# Reading an acidic helix: a nanobody against an Actinomycetota monooxygenase

The target is a monooxygenase from Actinomycetota, possibly one domain of a larger protein. The binder is a nanobody of 126 residues. Both the structures and the binding effects described here are computed predictions; nothing has been measured. Residues are numbered sequentially along each chain, not by an antibody scheme.

Target sequence: MTDRHVKMVGPVVRGMDADLAEAVIEAVEIDNPGAQVHVDDRGGYIRVSVPQRCRLTQTSLEEALGRPFPLAQLEPSLSAFAGRMNLTDDEIVWYLDRED

Starting nanobody: QVQLVESGGGPVEAGGSLRLSCAASGRTSDIRLMAWFRQAPGKEREFLSVLRLRSGRASIADSVKGRFTMSRDPAKITVYLQMNGLKPEDTAVYYCAATSERLGLNSDEIELYADWGQGTQVTVSS

Co-folded model of the target and the binder:
Amino acid sequence: MTDRHVKMVGPVVRGMDADLAEAVIEAVEIDNPGAQVHVDDRGGYIRVSVPQRCRLTQTSLEEALGRPFPLAQLEPSLSAFAGRMNLTDDEIVWYLDRED
Amino acid sequence: QVQLVESGGGPVEAGGSLRLSCAASGRTSDIRLMAWFRQAPGKEREFLSVLRLRSGRASIADSVKGRFTMSRDPAKITVYLQMNGLKPEDTAVYYCAATSERLGLNSDEIELYADWGQGTQVTVSS
């Protein structure tokens, strides 16, 4: 099945241990049901992306980690990504730029 | 090095059930995903299921969803494939596979897995 020109969005996670990186992958899977999750591991960082809109909640991240983890603690590990990012107390959403 | 040993295969009547096991040994601390594949005579190896060892979350291929379930023993590096409602077309060699790569549960391709067991034969008679 060929994908059309679908733009991908989501976190780029750097400088973190392998467990936190894996927990981010799992949280994205939980928070974006049915989406094709793409993982690009470059050794020093990992790009986790889904088509068009990517949601990551504190609840899912903590569940995947097995311990409390406020989303604010993740913010310094996030880096540049395609599109825009909206961070609230309990979730992060990556989405495409508007075309105006 | 990781060693994977499958067990629990054998003959079974159509409609029956089997539970396959895969025990991992050796350098197991790096394993992140474990998966089940099968290969019927004359066919390509087919993805069945993948499980993330850290969480126990699993994904099952649509072709066997509702009949097959993957699980793990949290006390050791062992995963299971529970197969219910078996049909003659389920006759195949069933393989366990493992990877240390940080991947999602949509990891259904053979080349993603570096470690493989020797397989266990399941034969379903009508």

The starting design sits against a target helix rich in acidic residues, including E22, E26 and E29. Its arginines do much of the modelled work. R32 in CDR1 forms a salt bridge with E22. In CDR2, R52 pairs with E22, E26 and E29, R57 pairs with E29 and packs against E26 and I30, R54 reaches the backbone of A64, and S55 hydrogen-bonds to E26.

CDR3 covers the neighbouring surface. R102 pairs with D41, L105 lies against E29 and hydrogen-bonds to it through its own backbone, and the side chain of N106 hydrogen-bonds to the backbone of V37, in a target loop.

Each design below changes one or two residues of the current best, called the baseline.

## G104N and L105A

Would you keep the variant carrying G104N and L105A, or drop it?

Prediction: drop it; binding suffers badly, and the baseline stays. In CDR3, G104 makes only slight contact with the target's I25, E29 and V39, while L105 packs on E29. The new pair yields no reliable placement, so the fate of those contacts is unknown. Alanine's smaller side chain probably covers E29 less well, but the two mutations can't be separated.

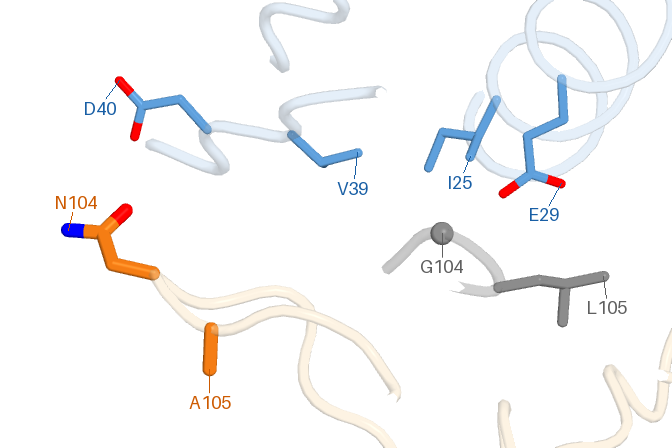
G104N and L105A near target residues I25, E29, V39 and D40, laid onto the earlier pose, with old side chains gray, new ones orange and the target blue. Throughout, dashed lines are the polar contacts of just the one model drawn; the discussion ignores those that don't recur across predictions.

## L103E and G104M

Is it correct to say that the variant with L103E and G104M outperforms the baseline in binding the target?

Prediction: incorrect; it falls far below, and the baseline is unchanged. L103 in CDR3 lightly touches I25 and V39, beside G104. The model finds no trustworthy pose for the double mutant. Glutamate swaps an oily side chain for a negative one near an acidic surface, a plausible handicap, though G104M may share the blame.

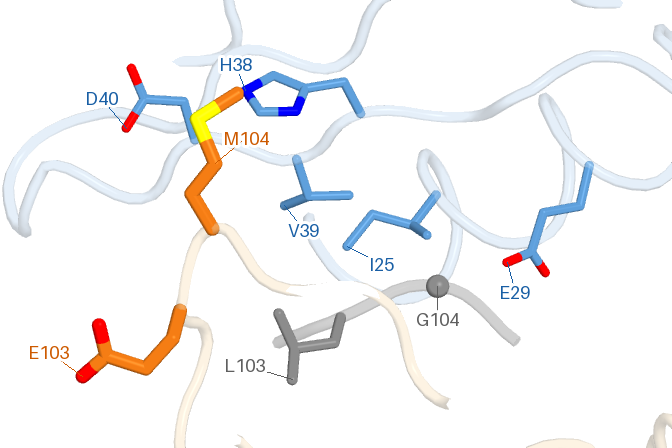
L103E and G104M laid onto the earlier pose, near target residues I25, E29, H38, V39 and D40.

## L103P

Does L103P leave binding unchanged?

Prediction: no, binding goes down, and the mutation is not carried forward. L103 has light contacts with I25 and V39; P103 keeps only the one with V39. Proline is also more rigid than leucine, which may suit this loop poorly. The lost contact is small, so it explains the drop only in part.

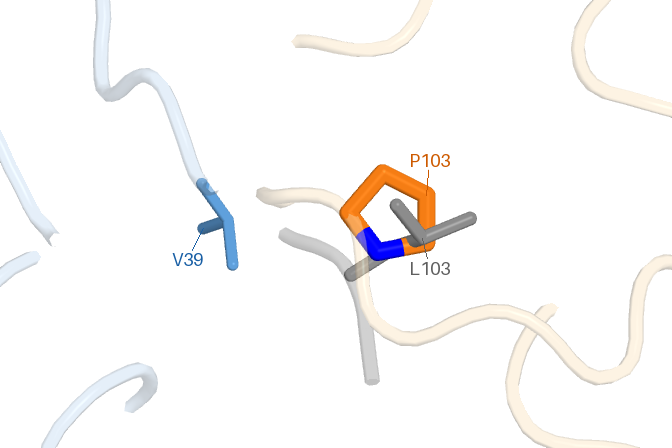
L103P beside target residue V39.

## R52Y and G104R

Imagine a version of this binder that differs from the baseline only by R52Y and G104R. How would its affinity for the target compare?

Prediction: much lower affinity than the baseline, which remains in place. R52, in CDR2, forms salt bridges with E22, E26 and E29. Tyrosine is aromatic but uncharged, so it can't replace them. The new arginine at 104 evidently doesn't compensate, and the predicted complex has no dependable arrangement. How much each mutation contributes is unclear.

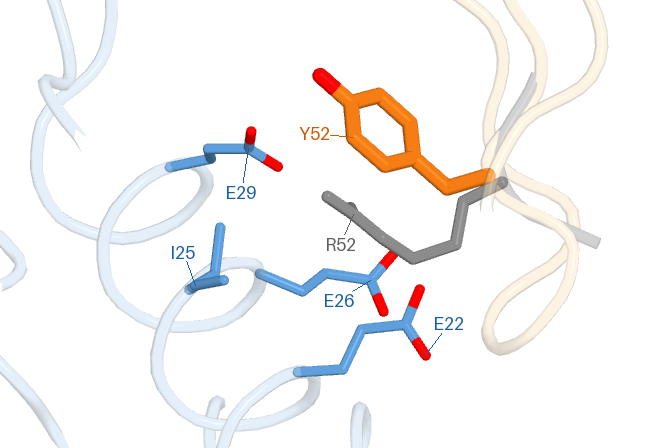
R52Y laid onto the earlier pose, near target residues E22, I25, E26 and E29.

## N106H

Does N106H do anything to binding at all?

Prediction: yes, it weakens it, so N106 stays. In CDR3, the asparagine side chain hydrogen-bonds to the backbone of V37. H106 packs against Q36 instead, and the hydrogen bond disappears. Some packing by R52 on E22 and by R57 on E26 goes too. The likely reason is that contact with Q36 doesn't repay the lost polar bond.

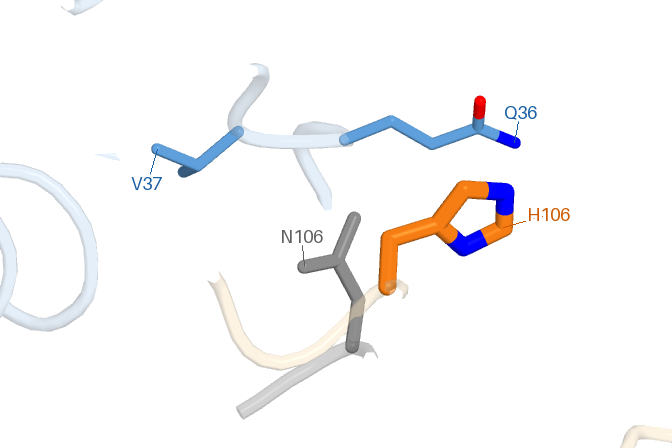
N106H beside target residues Q36 and V37.

## R52N and L103F

Does the combination of R52N and L103F weaken binding?

Prediction: yes, severely, and the baseline holds. Asparagine is shorter than arginine and has no charge, so it can't form the salt bridges R52 makes with the three glutamates. L103F adds an aromatic ring where leucine had only slight contacts. With no firm pose for the pair, the loss can't be assigned to either mutation.

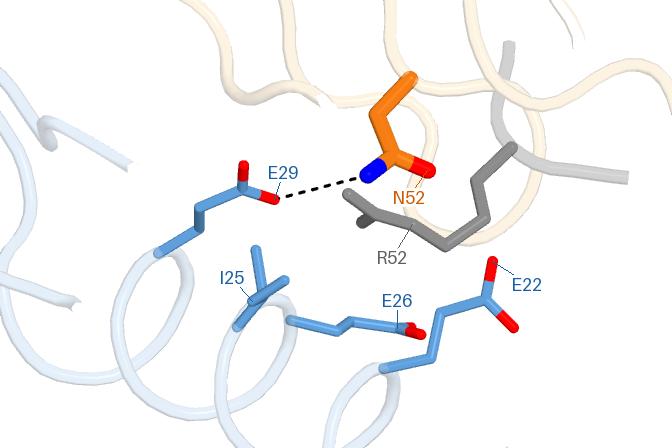
R52N near target residues E22, I25, E26 and E29.

## R57H

Would you keep the R57H variant or drop it?

Prediction: drop it; the loss is large, and R57 is retained. This CDR2 arginine pairs with E29 and packs against E26 and I30. Histidine is shorter and usually mostly uncharged near neutral pH, so it is probably a weak stand-in beside these acids. The model no longer settles on a convincing complex.

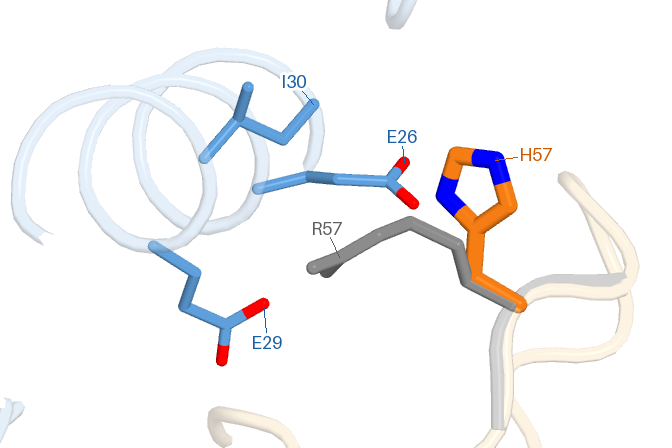
R57H laid onto the earlier pose, near target residues E26, E29 and I30.

## R57N

Is it correct to say that the R57N variant outperforms the baseline in binding the target?

Prediction: incorrect; it underperforms by a wide margin, and the baseline stands. Asparagine is polar but neutral, so the salt bridge from position 57 to E29 can't form. It is also smaller, with less to lay against E26 and I30. The missing charge is a likely cause, although the uncertain pose hides the details.

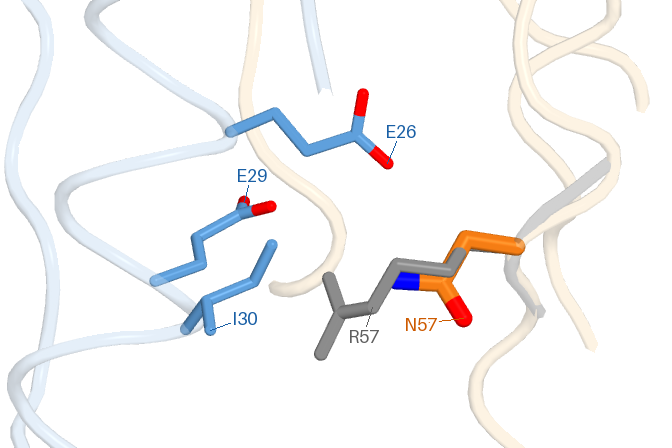
R57N laid onto the earlier pose, near target residues E26, E29 and I30.

## R52L and R102H

Do R52L and R102H together leave binding unchanged?

Prediction: no, binding drops sharply, and neither mutation is kept. The first replaces the arginine facing E22, E26 and E29 with an oily side chain that can't pair with acids. The second alters the CDR3 arginine that forms a salt bridge with D41. Losing positive charge may well hurt, but the trial doesn't show at which position, and the pose is unreliable.

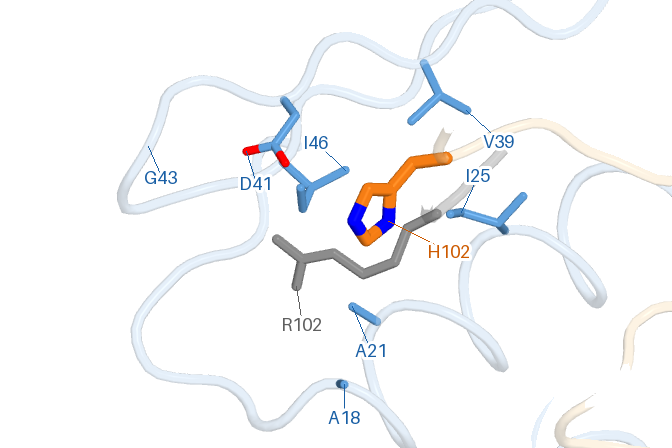
R102H near target residues A18, A21, I25, V39, D41, G43 and I46.

## R52Q

Imagine a version of this binder that differs from the baseline only by R52Q. How would its affinity for the target compare?

Prediction: far lower affinity, leaving the baseline as it was. This time R52 changes alone. Glutamine is fairly long and polar but carries no charge, so the salt bridges to E22, E26 and E29 are no longer possible. That is the probable reason a confident complex is lost: polarity by itself doesn't seem to be enough here.

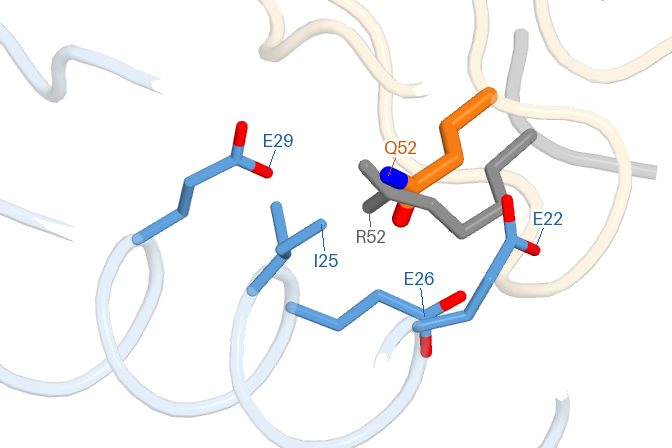
R52Q near target residues E22, I25, E26 and E29.

## R57T

Does R57T do anything to binding at all?

Prediction: yes, it weakens it greatly, and the baseline keeps its arginine. Threonine is small and neutral. It can't make the salt bridge to E29, and it offers less surface than arginine for packing on E26 and I30. Either shortfall could matter; the model gives no clear replacement contacts.

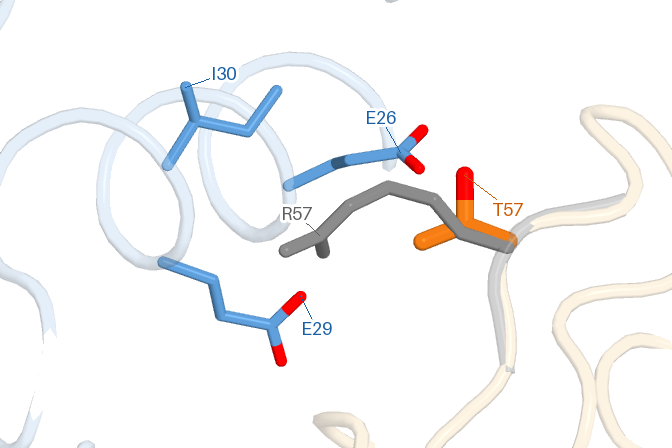
R57T laid onto the earlier pose, near target residues E26, E29 and I30.

## R57I and L105K

Do R57I and L105K weaken binding when introduced together?

Prediction: yes, heavily, so both are discarded. Isoleucine could suit I30 but not the acidic E26 and E29. L105K brings a positive charge close to E29, yet gives up the leucine that packs there. Moving the charge from CDR2 to CDR3 doesn't appear to rescue binding, though the separate effects remain unknown.

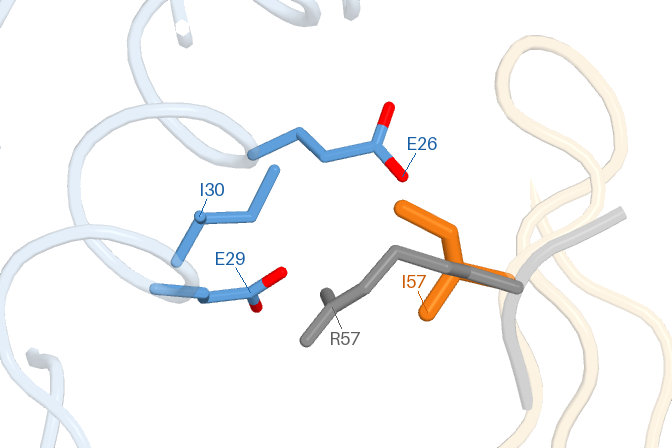
R57I laid onto the earlier pose, near target residues E26, E29 and I30.

## R52N and G104T

Would you keep the variant with R52N and G104T, or drop it?

Prediction: drop it; binding is much poorer, and the baseline is untouched. R52N again removes the charge that faces E22, E26 and E29, while G104T adds a small polar side chain by I25, E29 and V39. The lost charge is the likelier problem, but no confident pose emerges and the pair isn't separated.

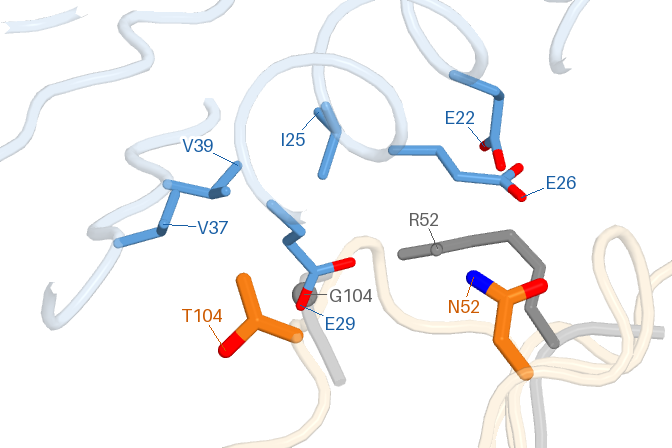
R52N and G104T near target residues E22, I25, E26, E29, V37 and V39.

## G104S and N106Q

Is it correct to say that the variant with G104S and N106Q outperforms the baseline in binding the target?

Prediction: correct; it binds better and becomes the new baseline. S104 packs on V37, where glycine had only faint contacts nearby. Q106 keeps the side-chain hydrogen bond to the backbone of V37, adds one to the backbone of A35, and packs on Q36. Glutamine has asparagine's amide on a longer side chain, which may explain its wider reach. The credit belongs to the pair.

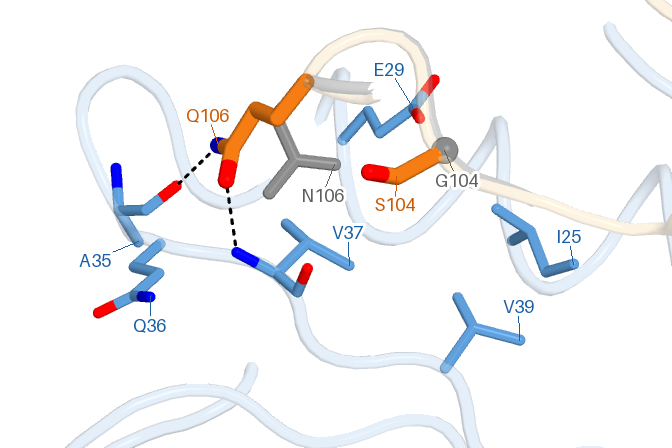
G104S and N106Q near target residues I25, E29, A35, Q36, V37 and V39.

## R102L

Does R102L leave binding unchanged?

Prediction: no, binding goes up, and L102 joins the baseline. R102 packs on A18 and forms a salt bridge with D41. L102 gives up both and packs on E22 and I46 instead, while R54 loses its packing on L65. An oily side chain suits I46, and that gain seems to outweigh the lost charge pair.

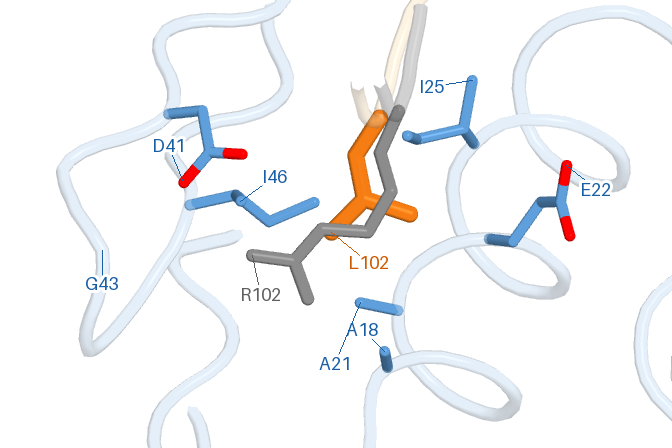
R102L near target residues A18, A21, E22, I25, D41, G43 and I46.

## R52K

Imagine a version of this binder that differs from the baseline only by R52K. How would its affinity for the target compare?

Prediction: lower affinity than the baseline, so R52 remains. Lysine keeps the positive charge, but K52 retains only the salt bridge with E29; those with E22 and E26 go, as does the packing on both. Charge alone is apparently insufficient. Arginine's larger charged group likely serves several acids better.

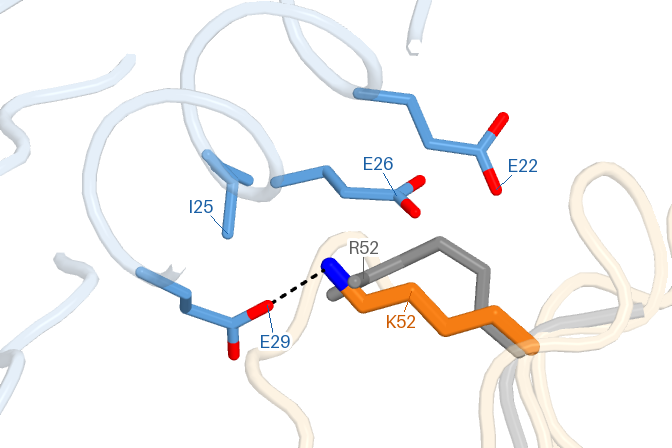
R52K near target residues E22, I25, E26 and E29.

## The best design

The best design carries R102L, G104S and N106Q, and is predicted to bind far better than the start.

Final nanobody: QVQLVESGGGPVEAGGSLRLSCAASGRTSDIRLMAWFRQAPGKEREFLSVLRLRSGRASIADSVKGRFTMSRDPAKITVYLQMNGLKPEDTAVYYCAATSELLSLQSDEIELYADWGQGTQVTVSS

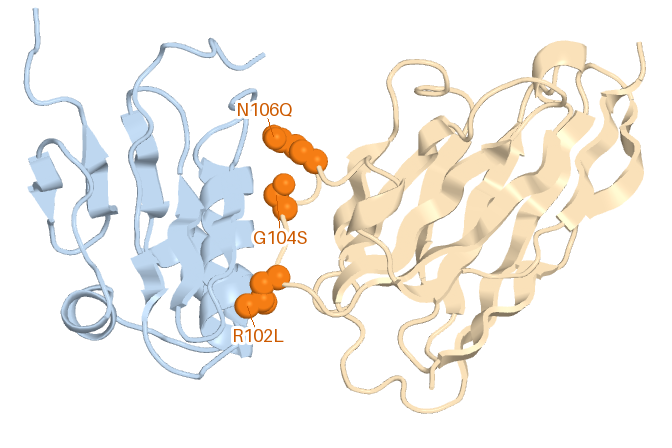
The whole final complex, with the target pale blue, the binder pale orange, and the side chains that differ from the start shown as orange spheres.

## What this target wants from a binder

The predictions favor arginines against the acidic helix. R52 is the clearest case: neutral glutamine fails badly, and even lysine falls short. R57 also looks essential, since histidine, asparagine and threonine each cause a large loss on their own. In the final model, R32 and R54 add salt bridges to D19, but neither position was varied, so their importance is untested.

CDR3 calls for a different mix. At 102, leucine beside I46 is favored over an arginine paired with D41. At 106, a side chain that can hydrogen-bond to the loop backbone seems best: histidine loses that bond, while glutamine, tested together with G104S, extends it to A35 and V37. Serine at 104 is promising only as part of that pair; larger side chains there appeared only in failing combinations.

Keeping leucine at 103 and 105 is the cautious choice. Proline at 103 weakens binding by itself, but the other changes at these two positions came with partners. Above all, avoid trading the CDR2 arginines for neutral side chains, and don't assume that every arginine facing this target deserves the same protection.